# Nanobody substitutions against a DUF3888 domain-containing protein

The nanobody covered a surface made of a short helical stretch and neighbouring loops on a DUF3888 domain-containing protein from Bacillales. This surface mixed hydrophobic side chains with acidic and polar groups. All structures and binding effects here were model predictions, and experiments might show otherwise.

Target sequence: MRRPSILLVSITLLFLITTKVYSQDELTREKLLEETLLVRFDPTILEITDKLFMCERIIDIKRVDGDRKHEITIEVVTFEQAHSPPYDLFRITLIDTPSEINVINVKRARNLSTEQLNKHCGFKEGDM

Starting nanobody: QVQLVESGGGLVQPGGSLRLSCAASGSFYGIRLMGWYRQAPGEQRESVASMFLAFKEIYADSVKGRFTISRDNAKNTVALQMNSLKPEDTAVYYCHAIDASHPGMASYWGQGTQVTVSS

Structure prediction before any mutation:
């Protein structure tokens, strides 16, 4: 009786530990890779926008002549101090190489509506 | 939830100095912006200084050259060194943070610390 009870408690504790570890690792490898790459571009993005930004994502990646040169298209939403409007959408295309980052195109959509902002940022009702 | 803890306010004579500190604690995913706003009686809350993306310092024109925001050695902690203080710097100073890496970006405010500059 007591030996089965000790074994049952040990199995239950292991299950709880496993559940915590699994829950903490819910971000996918792809999402973490995207975050890692976007962080490298933060200074370049800020130089282009000259404004605070959020909701950055990579919307396209293409190889350009081998595996050391990529064309990357990034979207960000800019905001004013205190996280306030206007919210502008920037679409930035750059060429990334081991030695340099060259911005080749910038498009800006000004003054996003609340609906457009929620769509681009993935905001749900009440998130703001 | 993020909690912000300010310290360093007080009473000082014109030309004096104070150092504010703010530390973020609790459950957060990534602080994008951390800094200070201030509000004097009867005025709207205004931006003073902020640290964006842990590297970009941003200042209001009225405090440039007198105030310095810095990241101290502790993570998610910023300090505001306020030099050459003037009576018009008298206000409640609020720590502000934006946790921008979580879905549904969250903005957090401290309780405020009084800074009084008077002769």
């Amino acid at each position: 009786m007591r030996r089965p009870s000790i074994l049952l408690v040990s199995i239950t504790l292991l299950f709880l530990i496993t559940t915590k570890v699994y829950s903490q690792d819910e971000l996918t490898r792809e999402k973490l890779l995207e975050e890692t790459l976007l962080v490298r571009f933060d200074p370049t993005i800020l130089e282009i926008t000259d404004k605070l930004f959020m909701c950055e994502r990579i919307i396209d990646i293409k190889r350009v002549d081998g595996d050391r040169k990529h064309e990357i298209t990034i979207e960000v939403v800019t905001f004013e101090q205190a996280h306030s409007p206007p919210y502008d959408l920037f679409r930035i295309t750059l060429i990334d190489t081991p030695s340099e980052i060259n911005v080749i195109n910038v498009k800006r959509a000004r003054n996003l509506s609340t609906e457009q902002l929620n769509k681009h940022c993935g905001f749900k009702e009440g998130d703001m | 939830q993020v909690q912000l803890v300010e310290s360093g306010g007080g009473l000082v004579q014109p030309g004096g100095s104070l150092r504010l500190s703010c530390a973020a604690s609790g459950s957060f995913y990534g602080i994008r912006l951390m800094g200070w706003y201030r509000q004097a009686p009867g005025e709207q809350r205004e931006s003073v200084a902020s640290m964006f993306l842990a590297f970009k310092e941003i200042y209001a024109d009225s405090v440039k050259g007198r105030f310095t925001i810095s990241r101290d050695n502790a993570k998610n902690t910023v300090a505001l060194q306020m030099n050459s203080l003037k009576p018009e710097d008298t206000a409640v100073y609020y720590c502000h943070a934006i946790d921008a890496s979580h879905p549904g970006m969250a903005s957090y405010w401290g309780q405020g610390t009084q800074v009084t500059v008077s002769s």

Numbering ran sequentially along each chain, without an antibody scheme. Every substitution was in the nanobody, and each variant was compared with the parent sequence, the best design up to that point.

## S to G at position 50 and I to N at position 58

In CDR2, S50 had no steady target contact, while I58 lay against target L52. According to the structural model, the pair greatly decreased binding, and it was discarded. No reliable pose emerged. Lost hydrophobic contact or a more flexible backbone could have been responsible.

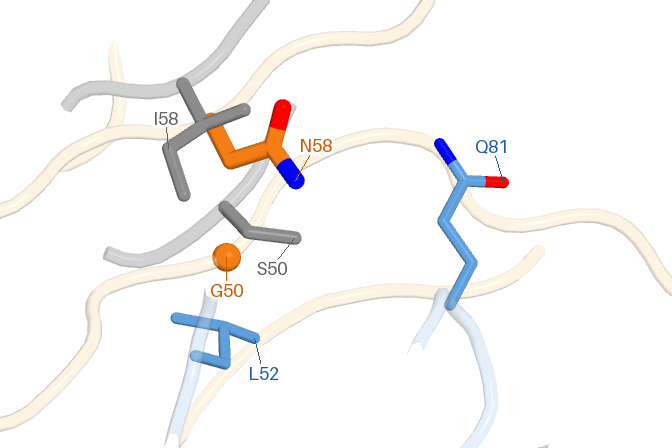
Substitutions at 50 and 58 (old side chains gray, new orange) with target L52 and Q81 (blue). In every panel, a dashed line is a polar contact in that particular model; some don't hold up in repeat predictions, and the text doesn't count them.

## H to D at position 102 and S to D at position 107

Neither CDR3 residue had engaged the target consistently. This variant was predicted to bind better and became the parent sequence. D102 stayed free, but D107 packed against target H83 and hydrogen-bonded to it. A carboxylate suits a histidine partner, making D107 the likelier contributor, though it was not tested alone.

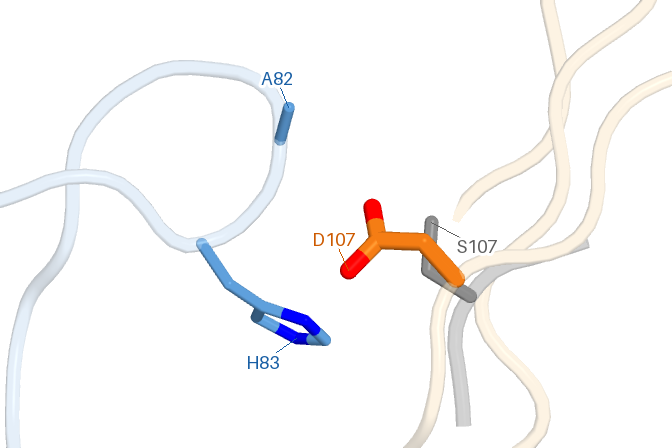
S to D at position 107 with target A82 and H83.

## M to L at position 105 and D to Y at position 107

In CDR3, M105 touched target M54, and both its backbone and D107 hydrogen-bonded to target H83. The variant's predicted grip was looser, so the parent sequence stayed. L105 packed on target M54 and H83, while Y107 found no steady partner. Losing the polar links to the histidine probably mattered.

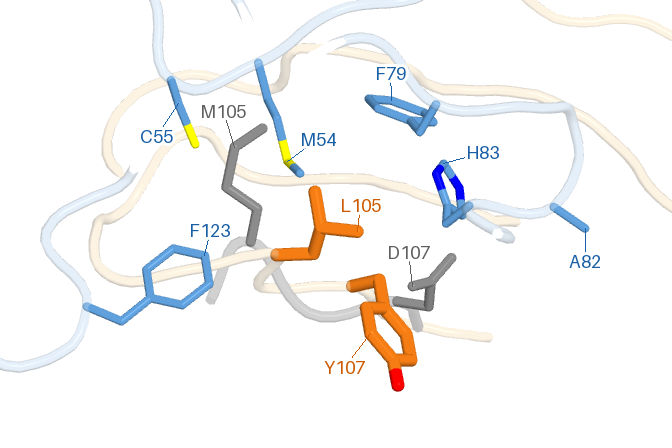
Substitutions at 105 and 107 with target M54, F79, H83 and nearby residues.

## F to W at position 55 and A to R at position 106

F55 in CDR2 rested on target P43 and L46 in the helix; A106 in CDR3 had no lasting contact. Predicted binding after these substitutions was stronger, and both were carried forward. W55 packed on target P43, and R106 hydrogen-bonded to the backbone of target D127. Either the broader ring or the long hydrogen-bond donor may have helped.

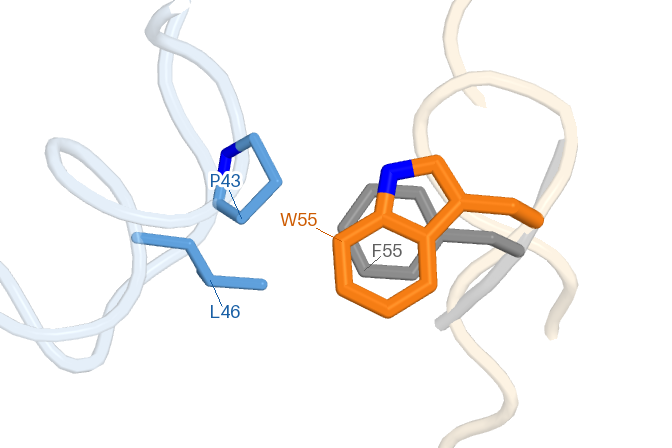
F to W at position 55 with target P43 and L46.

## R to P at position 32

R32 in CDR1 formed a salt bridge with target E56 and a hydrogen bond to the backbone of target F53. The computed strength of binding shrank sharply, and the variant was dropped. P32 made no steady contact. Proline lacks arginine's charge, reach and donors, which likely explained the loss.

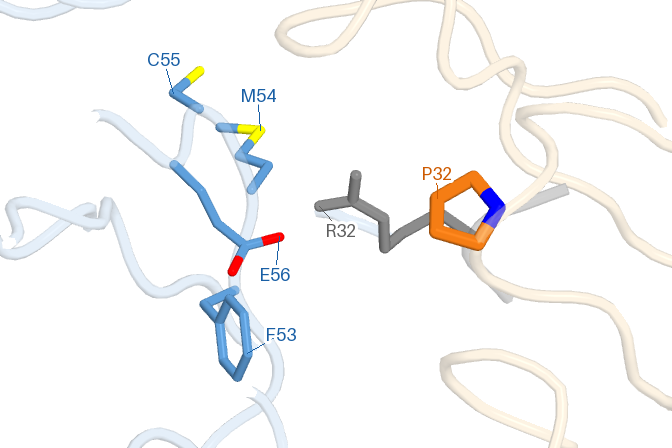
R to P at position 32 with target F53, M54, C55 and E56.

## G to H at position 104 and D to M at position 107

G104 in CDR3 grazed target H83, F123, D127 and M128, while D107 hydrogen-bonded to target H83. The model indicated decreased binding, and neither substitution was kept. H104 brushed target G126 and D127, and M107 packed on target A82 and H83. Extra packing, here and elsewhere in CDR3, apparently did not replace the aspartate's hydrogen bond.

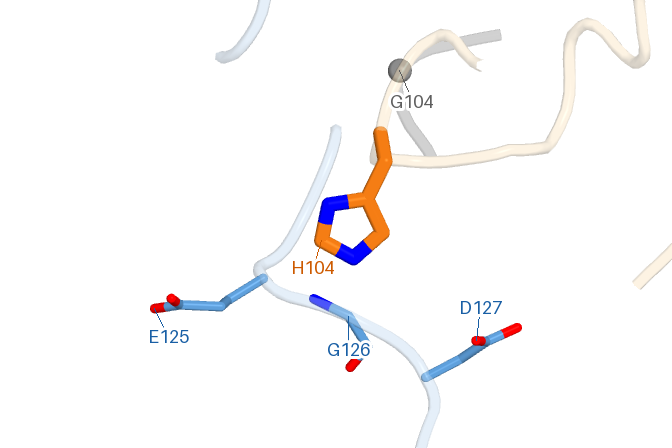
G to H at position 104 with target E125, G126 and D127, the old binder laid onto the new pose.

## L to I at position 53 and R to K at position 106

L53 in CDR2 sat against target D42 and F53, and R106 bonded to the backbone of target D127. This variant was expected to bind far worse and was set aside. The model could not place it confidently. Isoleucine's earlier branching or lysine's shorter reach might have spoiled the fit.

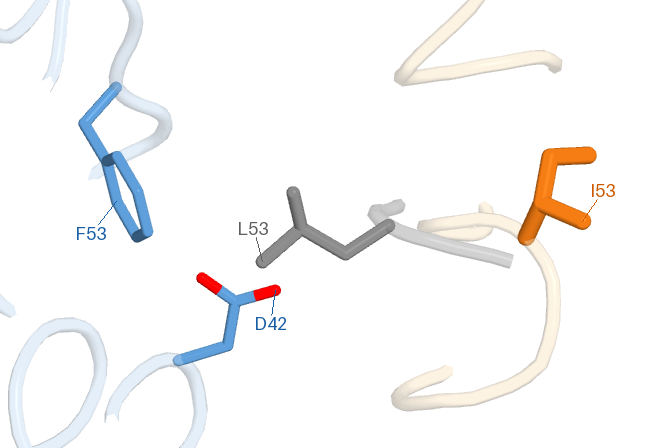
L to I at position 53 with target D42 and F53, the variant laid onto the earlier pose.

## F to H at position 52

F52 in CDR2 nestled against target L46, L52 and F53. The variant's modelled grip was much looser, leaving the parent sequence unchanged. Its pose was uncertain. A smaller, polar ring probably suited this hydrophobic patch poorly.

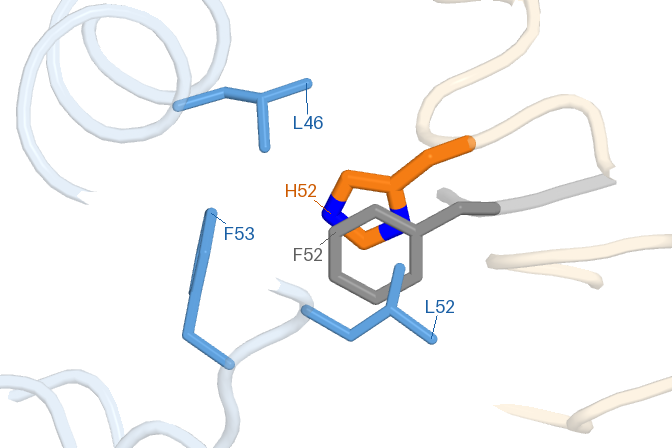
F to H at position 52 with target L46, L52 and F53.

## F to Y at position 52 and P to R at position 103

F52 occupied that same patch, while P103 in CDR3 only skimmed target D127. Predicted binding was far weaker, and the pair was rejected. Y52 kept the packing and added a hydrogen bond to the backbone of target F53; R103 made only glancing contact. However, nanobody L53 lost target F53, and I98 lost target H83. The hydroxyl or the removal of proline may have shifted the loops.

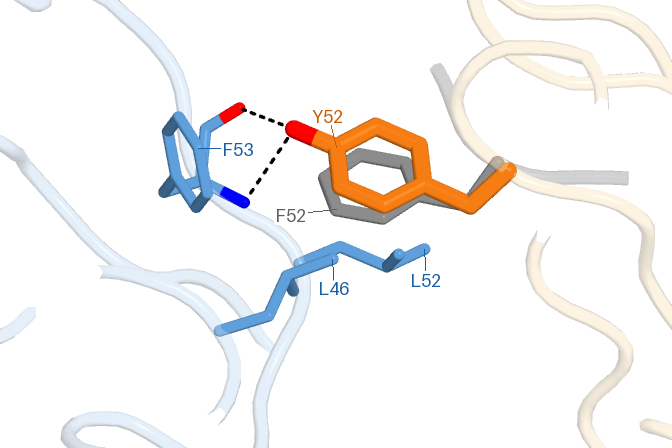
F to Y at position 52 with target L46, L52 and F53.

## L to E at position 33 and F to I at position 52

L33 in CDR1 and F52 both leaned on target L52, with F52 also reaching target L46 and F53. Computed binding strength fell steeply, so the parent sequence was retained. E33 scarcely reached target L52, and I52 lost target F53. A charge beside leucine and a missing ring both plausibly weakened the hydrophobic contact.

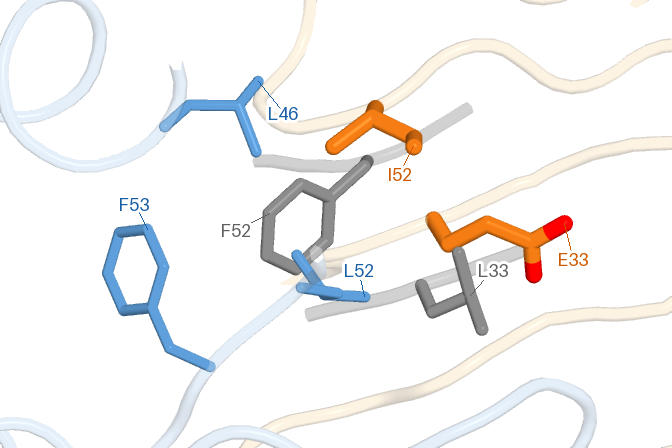
Substitutions at 33 and 52 with target L46, L52 and F53.

## R to L at position 32 and L to F at position 33

R32 held target E56 and the backbone of target F53, and L33 touched target L52. According to the model, the pair greatly decreased binding, and it went no further. L32 packed on target M54 and F79, and F33 still met target L52. As with proline, losing arginine's polar interactions was the likely cost.

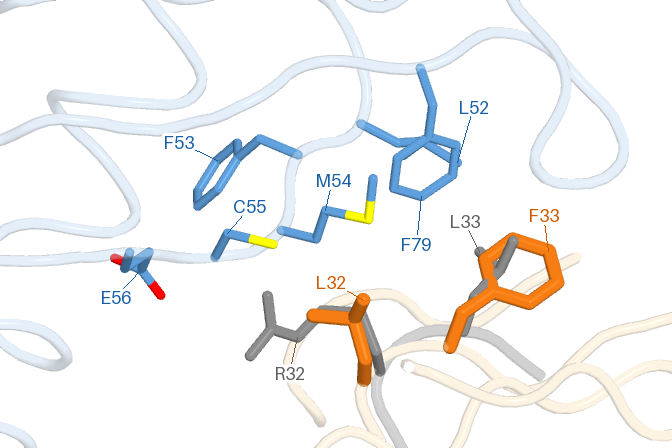
Substitutions at 32 and 33 with target L52, F53, E56 and nearby residues.

## L to W at position 33 and I to E at position 98

L33 contacted target L52, while I98 in CDR3 lay against target F79 and H83. The variant was predicted to bind much worse and was discarded. It had no dependable pose. Tryptophan may have been too bulky, or glutamate too costly to bury beside an aromatic ring.

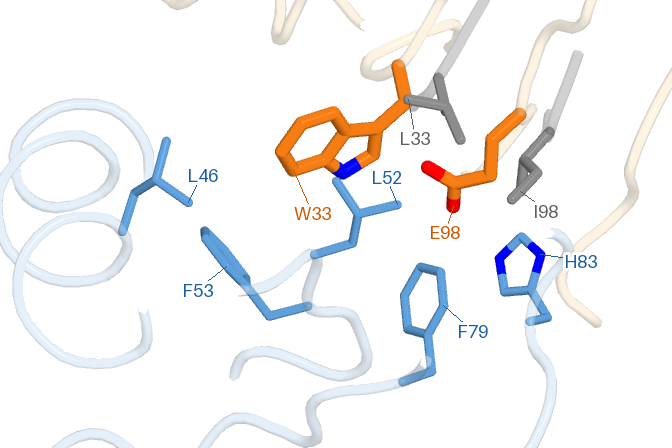
Substitutions at 33 and 98 with target L52, F79, H83 and nearby residues.

## I to F at position 98

Here I98, against target F79 and H83, was changed alone. The predicted grip was tighter, and this variant became the parent sequence. F98 kept both partners and reached target M54, suggesting that the larger ring filled the space better. Nanobody Y37 and S50 gained hydrogen bonds to target Q81, and W55 reached target L46, although M105 lost its backbone bond to target H83.

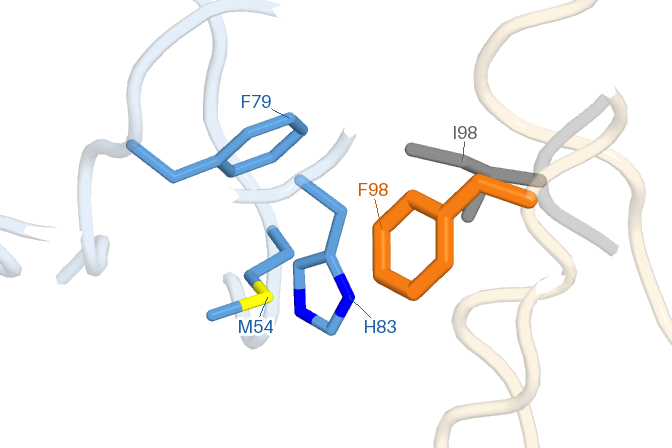
I to F at position 98 with target M54, F79 and H83.

## S to F at position 101 and M to D at position 105

In CDR3, S101 had no steady partner, whereas M105 packed among target M54, F123 and M128. Modelled binding was far weaker, and neither substitution was retained. Neither new residue held a contact, though R106 gained a salt bridge with target D127. A short, charged aspartate was probably a poor match for methionine's hydrophobic surroundings.

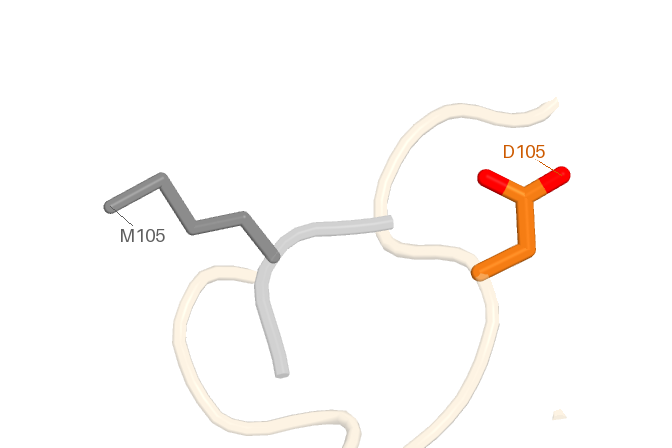
M to D at position 105, the old binder laid onto the new pose, with no target residue close enough to draw.

## F to L at position 52 and G to K at position 104

F52 packed on target L46, L52 and F53, and G104 lightly touched target D127. The expected strength of binding shrank greatly, so the parent sequence stood. No trustworthy pose was found. Losing the ring could have explained this, as could crowding from lysine.

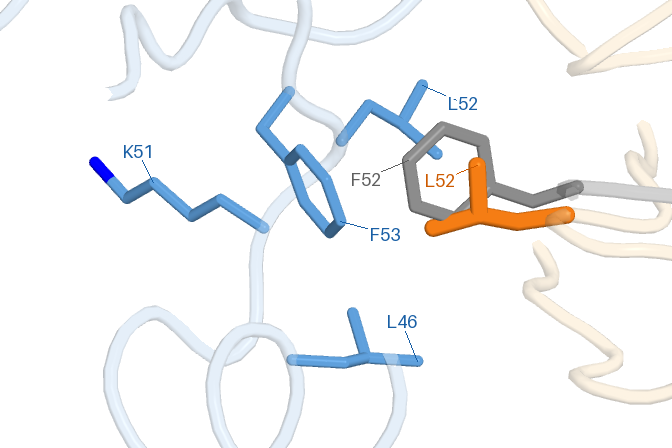
F to L at position 52 with target L46, K51, L52 and F53.

## The final design and the target's preferences

The best design carried F to W at position 55, I to F at position 98, H to D at position 102, A to R at position 106 and S to D at position 107. It had a confidently modelled interface and was predicted to bind far better than the starting nanobody.

Final nanobody: QVQLVESGGGLVQPGGSLRLSCAASGSFYGIRLMGWYRQAPGEQRESVASMFLAWKEIYADSVKGRFTISRDNAKNTVALQMNSLKPEDTAVYYCHAFDASDPGMRDYWGQGTQVTVSS

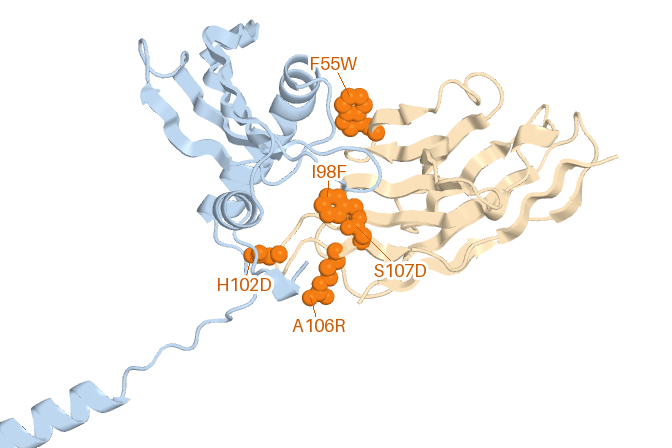
The final complex, with the target pale blue, the binder pale orange and the changed side chains as orange spheres.

The predictions favored hydrophobic packing flanked by matched polar groups. On the nanobody, F52 covered target L46, L52 and F53, supported by L33, L53 and an aromatic residue at 55. F98 suited target M54, F79 and H83, and the flexible, nonpolar M105 lay among target M54, F123 and M128. The favored polar partners were R32 for target E56 and D107 for target H83, while framework Y37 bonded to target Q81 and A82.

The predictions argued against replacing F52 or R32, putting acids at the hydrophobic positions 33, 98 and 105, or trading D107 for a larger uncharged residue. Most of these changes were tested in pairs, so the clearest evidence was for phenylalanine at 52 and 98 and arginine at 32.